# Side-chain chemistry of a minibinder against a CHRD domain-containing protein

The site on this CHRD domain-containing protein, from an Acidobacteriota bacterium, posed a mixed chemical problem. Arginines and acidic residues lay among aromatic rings and prolines, many of them in loops. Covering such a surface shelters nonpolar groups, but also strips water from charges and backbone amides, which then need new partners.

Target sequence: MMARTRQPATGTMVHGLAVWGVLGLFVGTPHAQDEEQFRGRLSVLPVDFATAPTMSGSGEAHATFADSMLVVTGRFEGLSSRATVAHLHRAPPARRGPVAFTLEVTSGISGTVGGTFELNPAETRTLRESGYYVQIHTETNDAGEIRGWLMPR

Starting minibinder, 65 residues: DIKIALLVDGNFLVTLDDNGNIEVHDLRKASDEEKEKIIEEYDAEPVSDKEEALEYLEYTLKKLQ

Computed backbone of the complex, before any changes:
């Protein structure tokens, strides 16, 4: 059983001798997590003349990877029609590729997207090479409406 | 050869070639038909703003090494 450890990223460095008790409350127990983080902005797919009027929306996805477990979370808004399915696709940045994983998605023009997956070594390499993009499909645009690559942070 | 092409906010085509040269082409006066042909020709990936474009460019530049 693989337990995913999720802790807030360390954000604030305290240096000096100001207040010892405050330092010991939160920063005094830093969570040194071997957790990799990724972020992707979701933008409309390439438009052609026929599809341009029907495509809209934006979103943001985040992912964390630790202990072979990838956790994807995200939000979207402003779609042209209800989201129907969402995926992680495998391809280098700015290339198209096959479905790799199916994500859960809110059935609506706005909502959330996400999923949790155990990755094998090849999938882990793909993730670290920014080889996954999130794509949301809609009723009107069943081949996809918005997408974005998960890029290391 | 072009390593990556990005269409930023539907208005700017940004390209990065094998030598690490970055070019920016202003498309604000192009028609939708002209933009469509450019997107197809370059296989350009739409991105929402310059911050997103920089993320893709940084990744691609790192891989040129």
């Amino acid at each position: 059983m693989m337990a995913r450890t999720r802790q807030p990223a360390t954000g604030t460095m305290v240096h000096g001798l100001a207040v010892w008790g405050v330092l010991g409350l939160f920063v005094g127990t830093p969570h040194a997590q071997d957790e990799e983080q990724f972020r992707g902005r979701l933008s409309v797919l390439p438009v052609d003349f026929a599809t341009a009027p029907t495509m809209s929306g934006s979103g943001e996805a985040h992912a964390t990877f630790a202990d072979s477990m990838l956790v994807v979370t995200g939000r979207f808004e402003g779609l042209s029609s209800r989201a129907t399915v969402a995926h992680l696709h495998r391809a280098p940045p700015a290339r198209r590729g096959p479905v790799a994983f199916t994500l859960e998605v809110t059935s609506g023009i706005s909502g959330t997207v996400g999923g949790t997956f155990e990755l094998n070594p090849a999938e882990t390499r793909t993730l670290r090479e920014s080889g996954y993009y999130v794509q949301i499909h809609t009723e009107t645009n069943d081949a996809g409406e918005i997408r974005g690559w998960l890029m290391p942070r | 050869d072009i390593k990556i092409a990005l269409l930023v906010d539907g208005n700017f085509l940004v390209t990065l070639d094998d030598n690490g040269n970055i070019e920016v082409h202003d498309l604000r006066k192009a028609s939708d038909e002209e933009k469509e042909k450019i997107i197809e020709e370059y296989d350009a990936e739409p991105v929402s703003d310059k911050e997103e474009a920089l993320e893709y460019l940084e990744y691609t530049l790192k891989k040129l090494q």

All structures and effects on binding came from computational prediction, and none was measured. Each step made replacements in the binder and was compared with the baseline, the best design up to that point.

## 1. D43E and D49R

Checked in silico, D43E with D49R looked like a downgrade. One replacement lengthened an acidic loop residue, and the other reversed a loop charge. Neither this variant nor the starting design could be placed reliably on the target, so contacts offered no explanation, and the starting design remained the baseline.

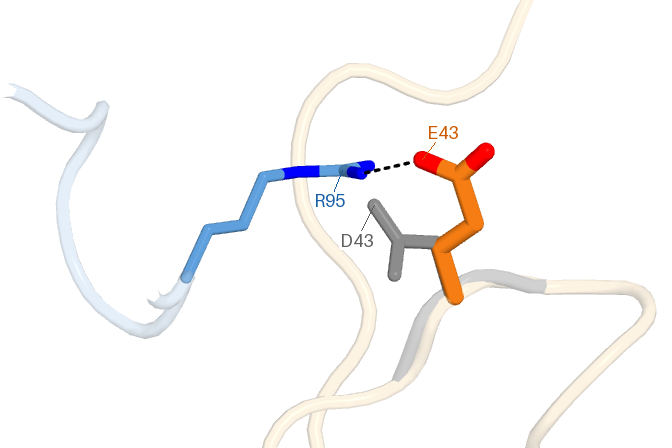
D43E near target Arg95, with the old binder laid onto the new pose, the old side chain gray, the new one orange and the target blue. Each close-up shows one of several predicted models, with close polar atoms joined by dashes; the text counts only contacts that most of the models share.

## 2. D43P and E45V

For D43P with E45V, predicted affinity was flagged as lower. The pair removed negative charge from the binder's loop and introduced a proline, which restricts the backbone. The binding geometry stayed uncertain, and both replacements were dropped.

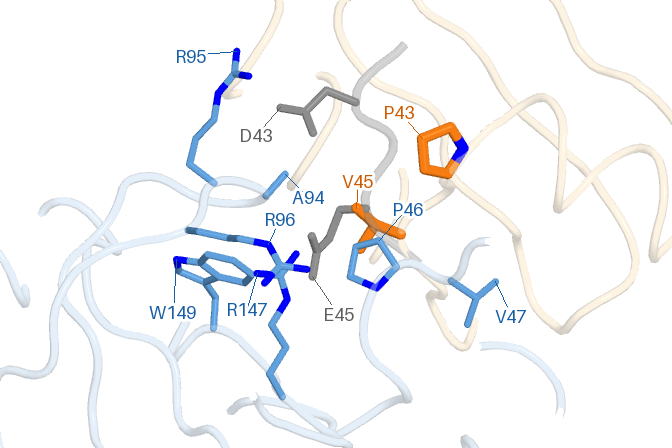
E45V and D43P with target Pro46, Val47, Ala94, Arg95, Arg96, Arg147 and Trp149.

## 3. E45D and K63L

The E45D and K63L variant was expected to be less able to bind the target. It shortened the acid at loop position 45 and removed a charge from the second helix. No dependable structure showed why this hurt, and the baseline stood.

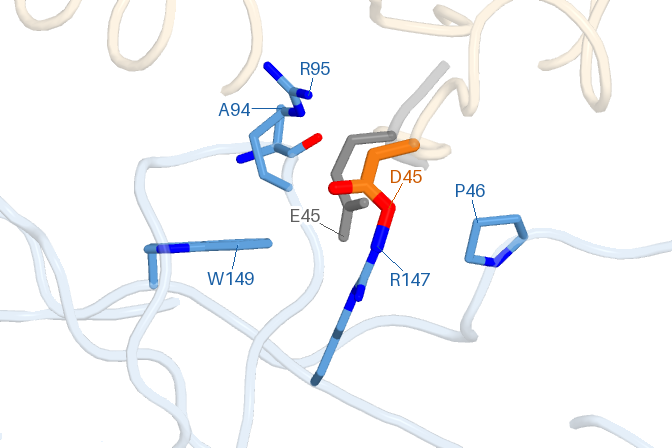
E45D with target Pro46, Ala94, Arg95, Arg147 and Trp149.

## 4. E36Y and E45R

E36Y with E45R came out of the computation as a poorer design. An aromatic ring in the first helix and a charge reversal in the loop left the binder's placement unresolved. Neither was kept.

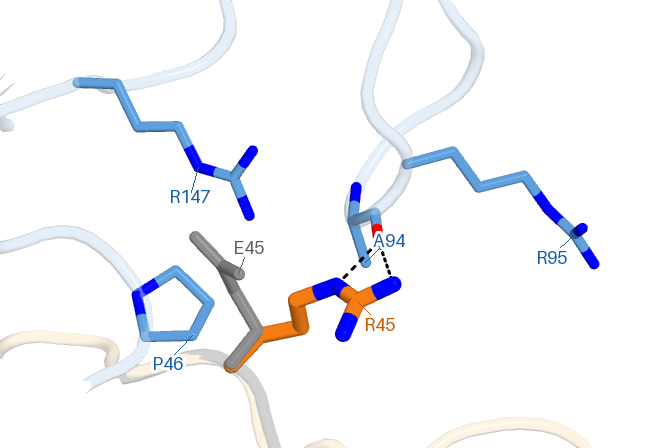
E45R near target Pro46, Ala94, Arg95 and Arg147, with the old binder laid onto the new pose.

## 5. E45A and Y59E

With E45A and Y59E, modelled affinity went down. Loop position 45 was trimmed to a methyl group, while the second helix exchanged a ring for an acid. The complex was again too uncertain to interpret, and the pair was discarded.

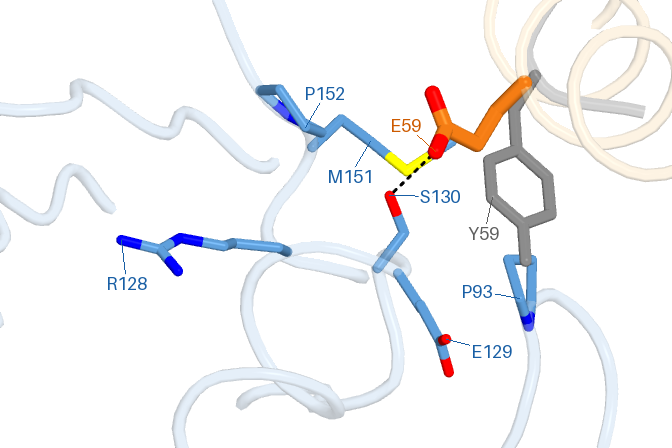
Y59E with target Pro93, Arg128, Glu129, Ser130, Met151 and Pro152.

## 6. S48A and Y56R

S48A and Y56R were predicted to weaken binding. The binder lost a loop hydroxyl and gained a flexible cation in place of a ring on its second helix. No trustworthy contacts accounted for the decline, and the baseline was unchanged.

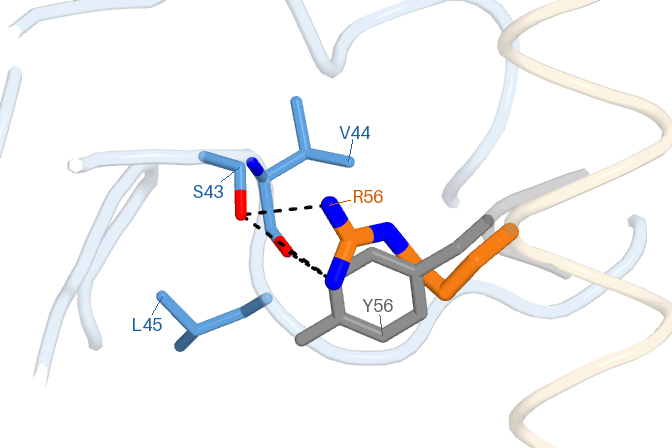
Y56R near target Ser43, Val44 and Leu45, with the old binder laid onto the new pose.

## 7. E36R and E52D

In silico, E36R with E52D looked about level with the baseline. Unlike the starting design, this variant had interpretable contacts: Arg36 in the first helix rested against target Ala52, and Asp52 in the second formed salt bridges with target Arg39 and Arg41. The charges were complementary, but the pair brought no overall gain and was not retained.

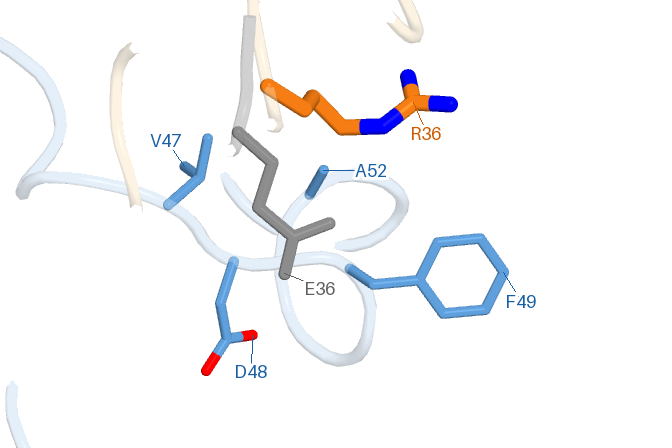
E36R with target Val47, Asp48, Phe49 and Ala52.

## 8. D49Y and Y56I

D49Y with Y56I registered a fall in computed affinity. A loop acid became aromatic, and a ring on the second helix became a branched aliphatic group. Without a credible arrangement of the chains the cause remained unknown, and the starting design stayed in place.

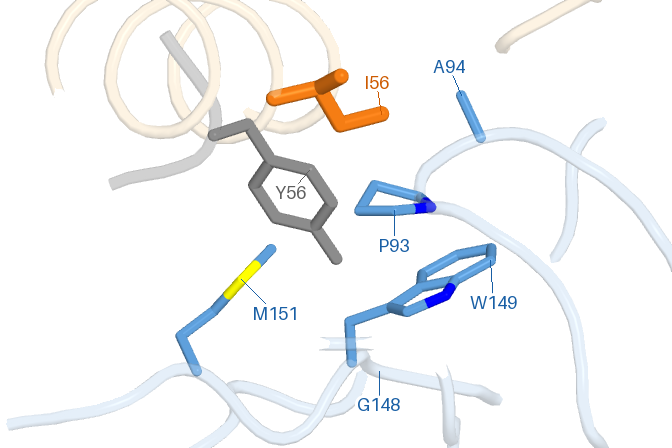
Y56I with target Pro93, Ala94, Gly148, Trp149 and Met151.

## 9. E36Q and E45M

The E36Q and E45M variant was expected to bind less well. Glutamates in the first helix and the loop gave way to an amide and a flexible thioether. Removing these charges did not define the complex, and the variant was set aside.

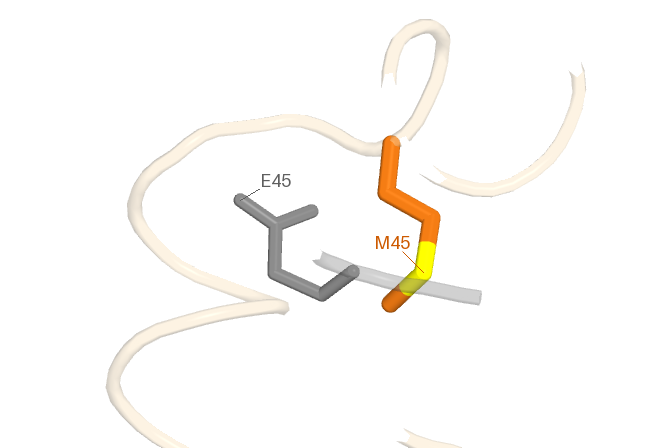
E45M, with the old binder laid onto the new pose and no target residue close enough to draw.

## 10. A44I and E45F

Checked computationally, A44I with E45F looked like an upgrade. Where the baseline had no reliable placement, Phe45 in the binder's loop now sat among target Leu45, Ala94, Arg95, Arg96, Tyr133, Arg147 and Trp149, with a main-chain hydrogen bond to the Ala94 backbone. Binder Ile44 only grazed target Ala94 and Arg96.

A phenyl ring plausibly suited this pocket because it can lie against both nonpolar groups and arginine side chains. Valine, aspartate, arginine, alanine and methionine here had all appeared in poorer designs. This pointed to Phe45, although no variant separated it from Ile44. Both entered the baseline.

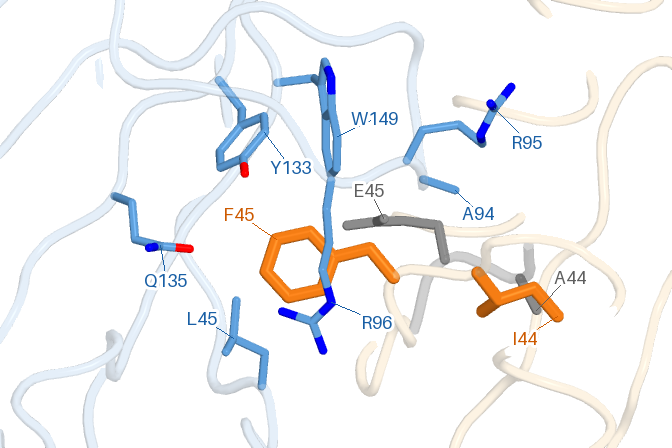
E45F and A44I with target Leu45, Ala94, Arg95, Arg96, Tyr133 and Trp149, the old binder laid onto the new pose.

## 11. P46I and E52Q

For P46I with E52Q, predicted affinity rose sharply. In the loop, the backbone of binder Pro46 had hydrogen-bonded to target Arg147. Ile46 instead paired its backbone with that of target Pro46 and packed against that residue and target Phe49. Isoleucine has the amide hydrogen that proline lacks, which may have allowed this pairing.

Binder Glu52 had made a hydrogen bond to target Ser43 and a salt bridge to Arg147. Gln52 bonded to the target backbone at Arg41 and Arg147 and lay against Leu45. Elsewhere, binder Glu36 and Asp43 gained hydrogen bonds to the backbones of target Phe49 and Arg96, respectively. Backbone recognition seemed to outweigh the lost salt bridge, and both replacements were carried forward, their separate shares unknown.

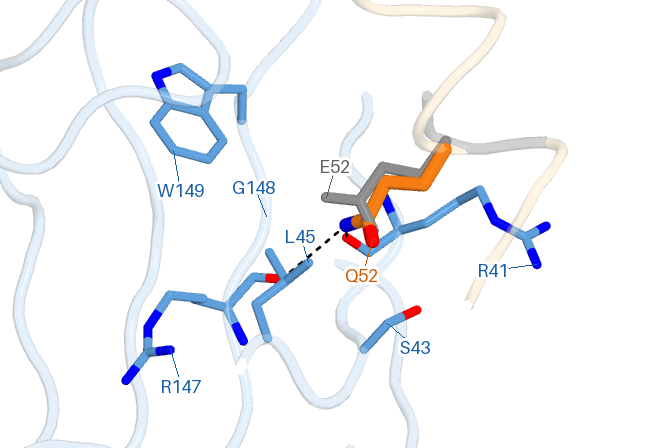
E52Q with target Arg41, Ser43, Leu45, Arg147, Gly148 and Trp149.

## 12. E36Q and Y59V

E36Q and Y59V were predicted to leave the binder better able to bind. Binder Glu36 had touched target Asp48 and Phe49 and bonded to the Phe49 backbone, but its charge lay close to that of Asp48. Gln36 still touched Asp48 and bonded to the backbone of target Val47, presumably without the repulsion.

On the second helix, the smaller Val59 kept the tyrosine's contacts with target Ser130 and Met151 but lost Pro152. Binder Glu51 also lost its salt bridge to target Arg41. Both replacements were adopted, though neither was isolated. E36Q had belonged to a poorer pair in step 9, so any benefit probably depended on context.

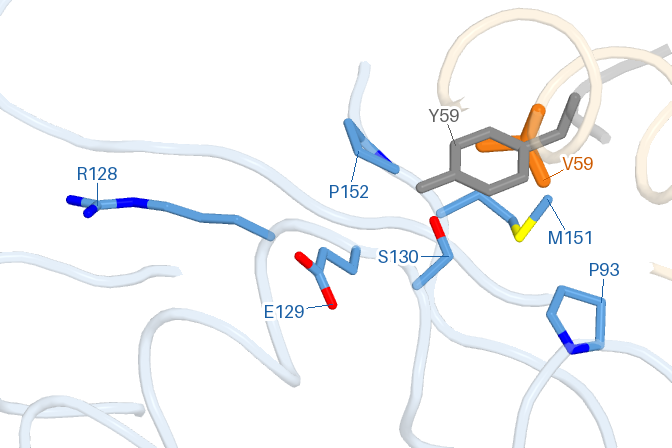
Y59V with target Pro93, Arg128, Glu129, Ser130, Met151 and Pro152.

## 13. I39L and K63Q

I39L with K63Q made little difference in silico. In the first helix, Leu39 kept the isoleucine's contact with target Phe49 but lost target Val47. Near the end of the second helix, Gln63 touched target Glu129 and bonded to its backbone just as lysine had. The similar contacts fitted the neutral result, and the baseline was kept.

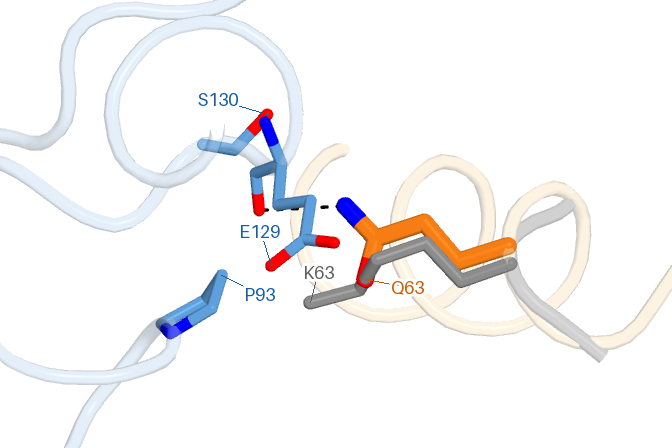
K63Q with target Pro93, Glu129 and Ser130.

## 14. L7Y and Q52N

With L7Y and Q52N, modelled affinity dropped steeply. Tyr7 in the first strand packed against target Phe49, which leucine had only brushed. In this baseline, binder Gln52 bonded to target Ser43 and the Arg41 backbone, whereas Asn52 reached only Ser43.

Binder Asp32, Ile39 and Asp49 lost their packing against target Phe49, Val47 and Arg41, respectively, although binder Glu51 regained its salt bridge. The amide may have been too short, or the tyrosine may have displaced its neighbours. Both were rejected.

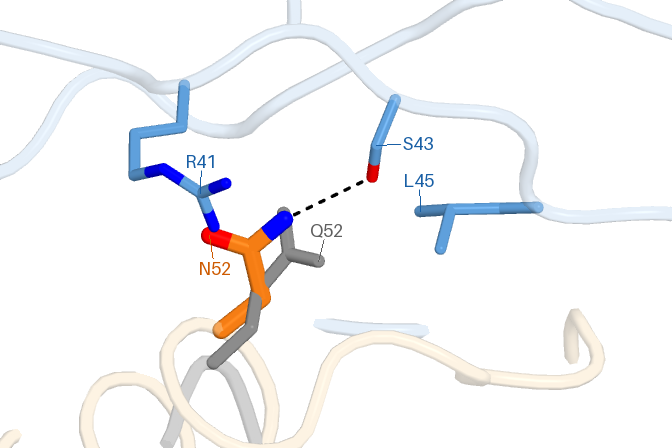
Q52N with target Arg41, Ser43 and Leu45.

## 15. A5Y and K63Q

The A5Y and K63Q variant was expected to bind the target better. Ala5 in the first strand had scarcely reached target Ala94, whereas Tyr5 lay against target Arg95, a common pairing of ring and arginine. Gln63 kept the contact with target Glu129, moved its hydrogen bond to the backbone of target Arg128 and added one to Ser130.

Binder Phe45 gained packing on target Ala94, while binder Ile4, Ile39 and Ile44 gave up contacts. Since K63Q had been part of a neutral pair in step 13, Tyr5 was the likelier contributor, but Gln63 bonded differently here and could have helped. Both joined the baseline.

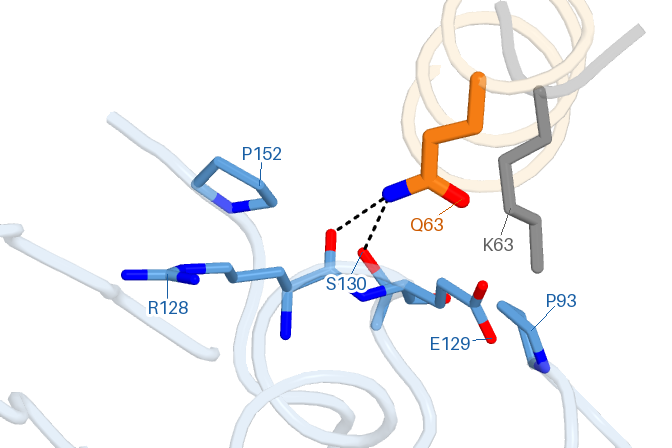
K63Q with target Pro93, Arg128, Glu129, Ser130 and Pro152.

## 16. Q52H and V59L

On computation, Q52H with V59L appeared to be a downgrade. Binder His52 kept the bond to target Ser43 but merely leaned on Arg41, losing the glutamine's bond to its backbone. Leu59 added target Ser130 to the valine's contact with Met151. Elsewhere, binder Asp43 stopped packing against target Arg96, and Gln63 shifted its backbone partner to target Glu129. The missing Arg41 bond echoed step 14, making it a plausible but unproven cause. The pair was dropped.

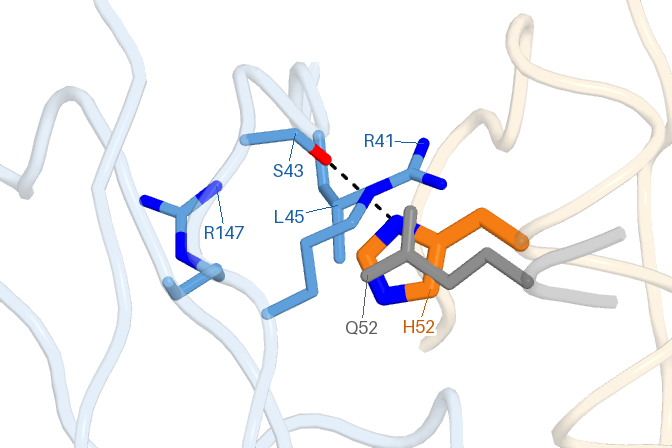
Q52H with target Arg41, Ser43, Leu45 and Arg147.

## 17. K35S and D49N

K35S with D49N was flagged for a large loss of predicted affinity. Lys35 in the first helix had lain against target Phe49, and Asp49 in the loop had formed a salt bridge with target Arg41. With the former shortened and the latter neutralized, the binder could no longer be positioned reliably. Either loss might have been responsible, and the baseline stood.

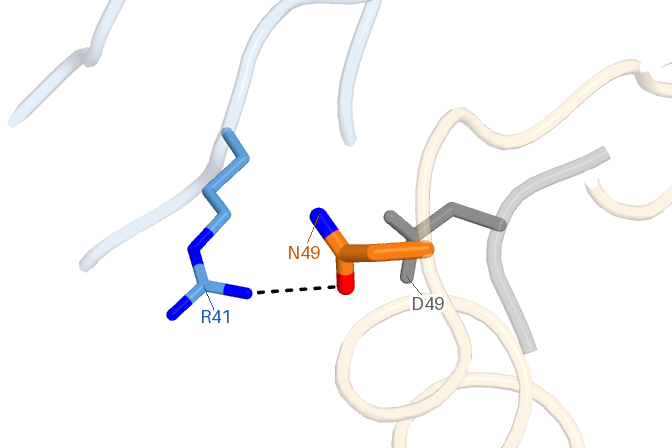
D49N with target Arg41.

## 18. Q36F and Y42E

Q36F and Y42E were predicted to leave the binder far less able to bind. Both lay in the first helix. Phe36 made no consistent contact, forfeiting the glutamine's bond to the target Val47 backbone and its packing on Asp48. Glu42 kept the tyrosine's main-chain bond to target Arg95 and added a salt bridge, while binder Asp43 lost its packing on target Arg96. The new charge pair apparently could not offset the loss of the amide, the tyrosine ring or both. Neither replacement was kept.

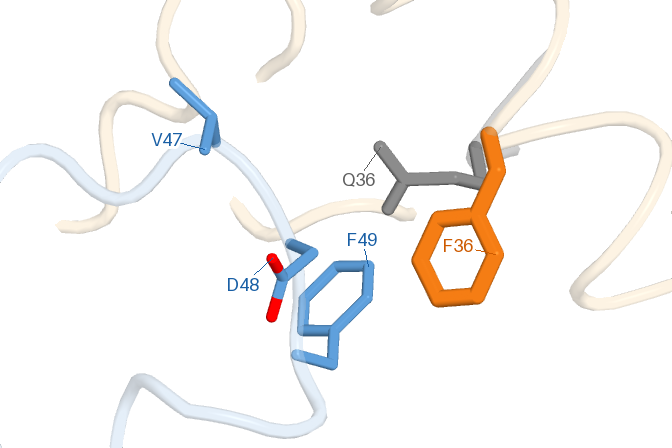
Q36F with target Val47, Asp48 and Phe49.

## The resulting design and the target's preferences

The best design came from step 15 and carried A5Y, E36Q, A44I, E45F, P46I, E52Q, Y59V and K63Q. It was predicted to bind far better than the starting design, through a confidently modelled interface.

Final sequence: DIKIYLLVDGNFLVTLDDNGNIEVHDLRKASDEEKQKIIEEYDIFIVSDKEQALEYLEVTLKQLQ

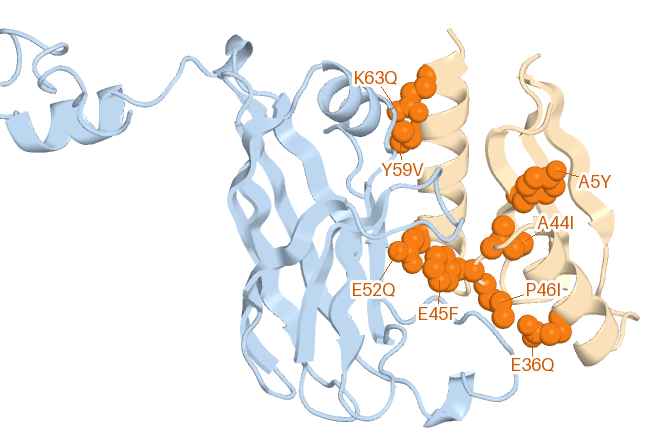
The final complex, with the target pale blue, the binder pale orange and side chains that differ from the start as orange spheres.

The predictions favored a binder loop with phenylalanine at 45, in the target pocket around Tyr133, Arg147 and Trp149, and isoleucine at 46. Together with binder Asp43, these residues paired their main chain with the target's. They also favored glutamines at binder positions 36, 52 and 63, where neutral amides reached the target backbone at Val47, Arg41 and Arg128.

Around this core, the preferred binder set Tyr5 against target Arg95, Lys35 and Ile39 against target Phe49, and an acidic Asp49 beside target Arg41. Binder Tyr56 covered target Pro93, Trp149 and Met151, with Val59 also touching Met151.

Because replacements came in pairs, the cautions remained inferences. The predictions argued against an acid or a phenyl ring at binder position 36, asparagine or histidine at 52, and shortening Lys35 while neutralizing Asp49. Although the site was rich in arginine, adding salt bridges was no assurance of better predicted binding, and the gains accompanied nonpolar packing and hydrogen bonds to the target's backbone.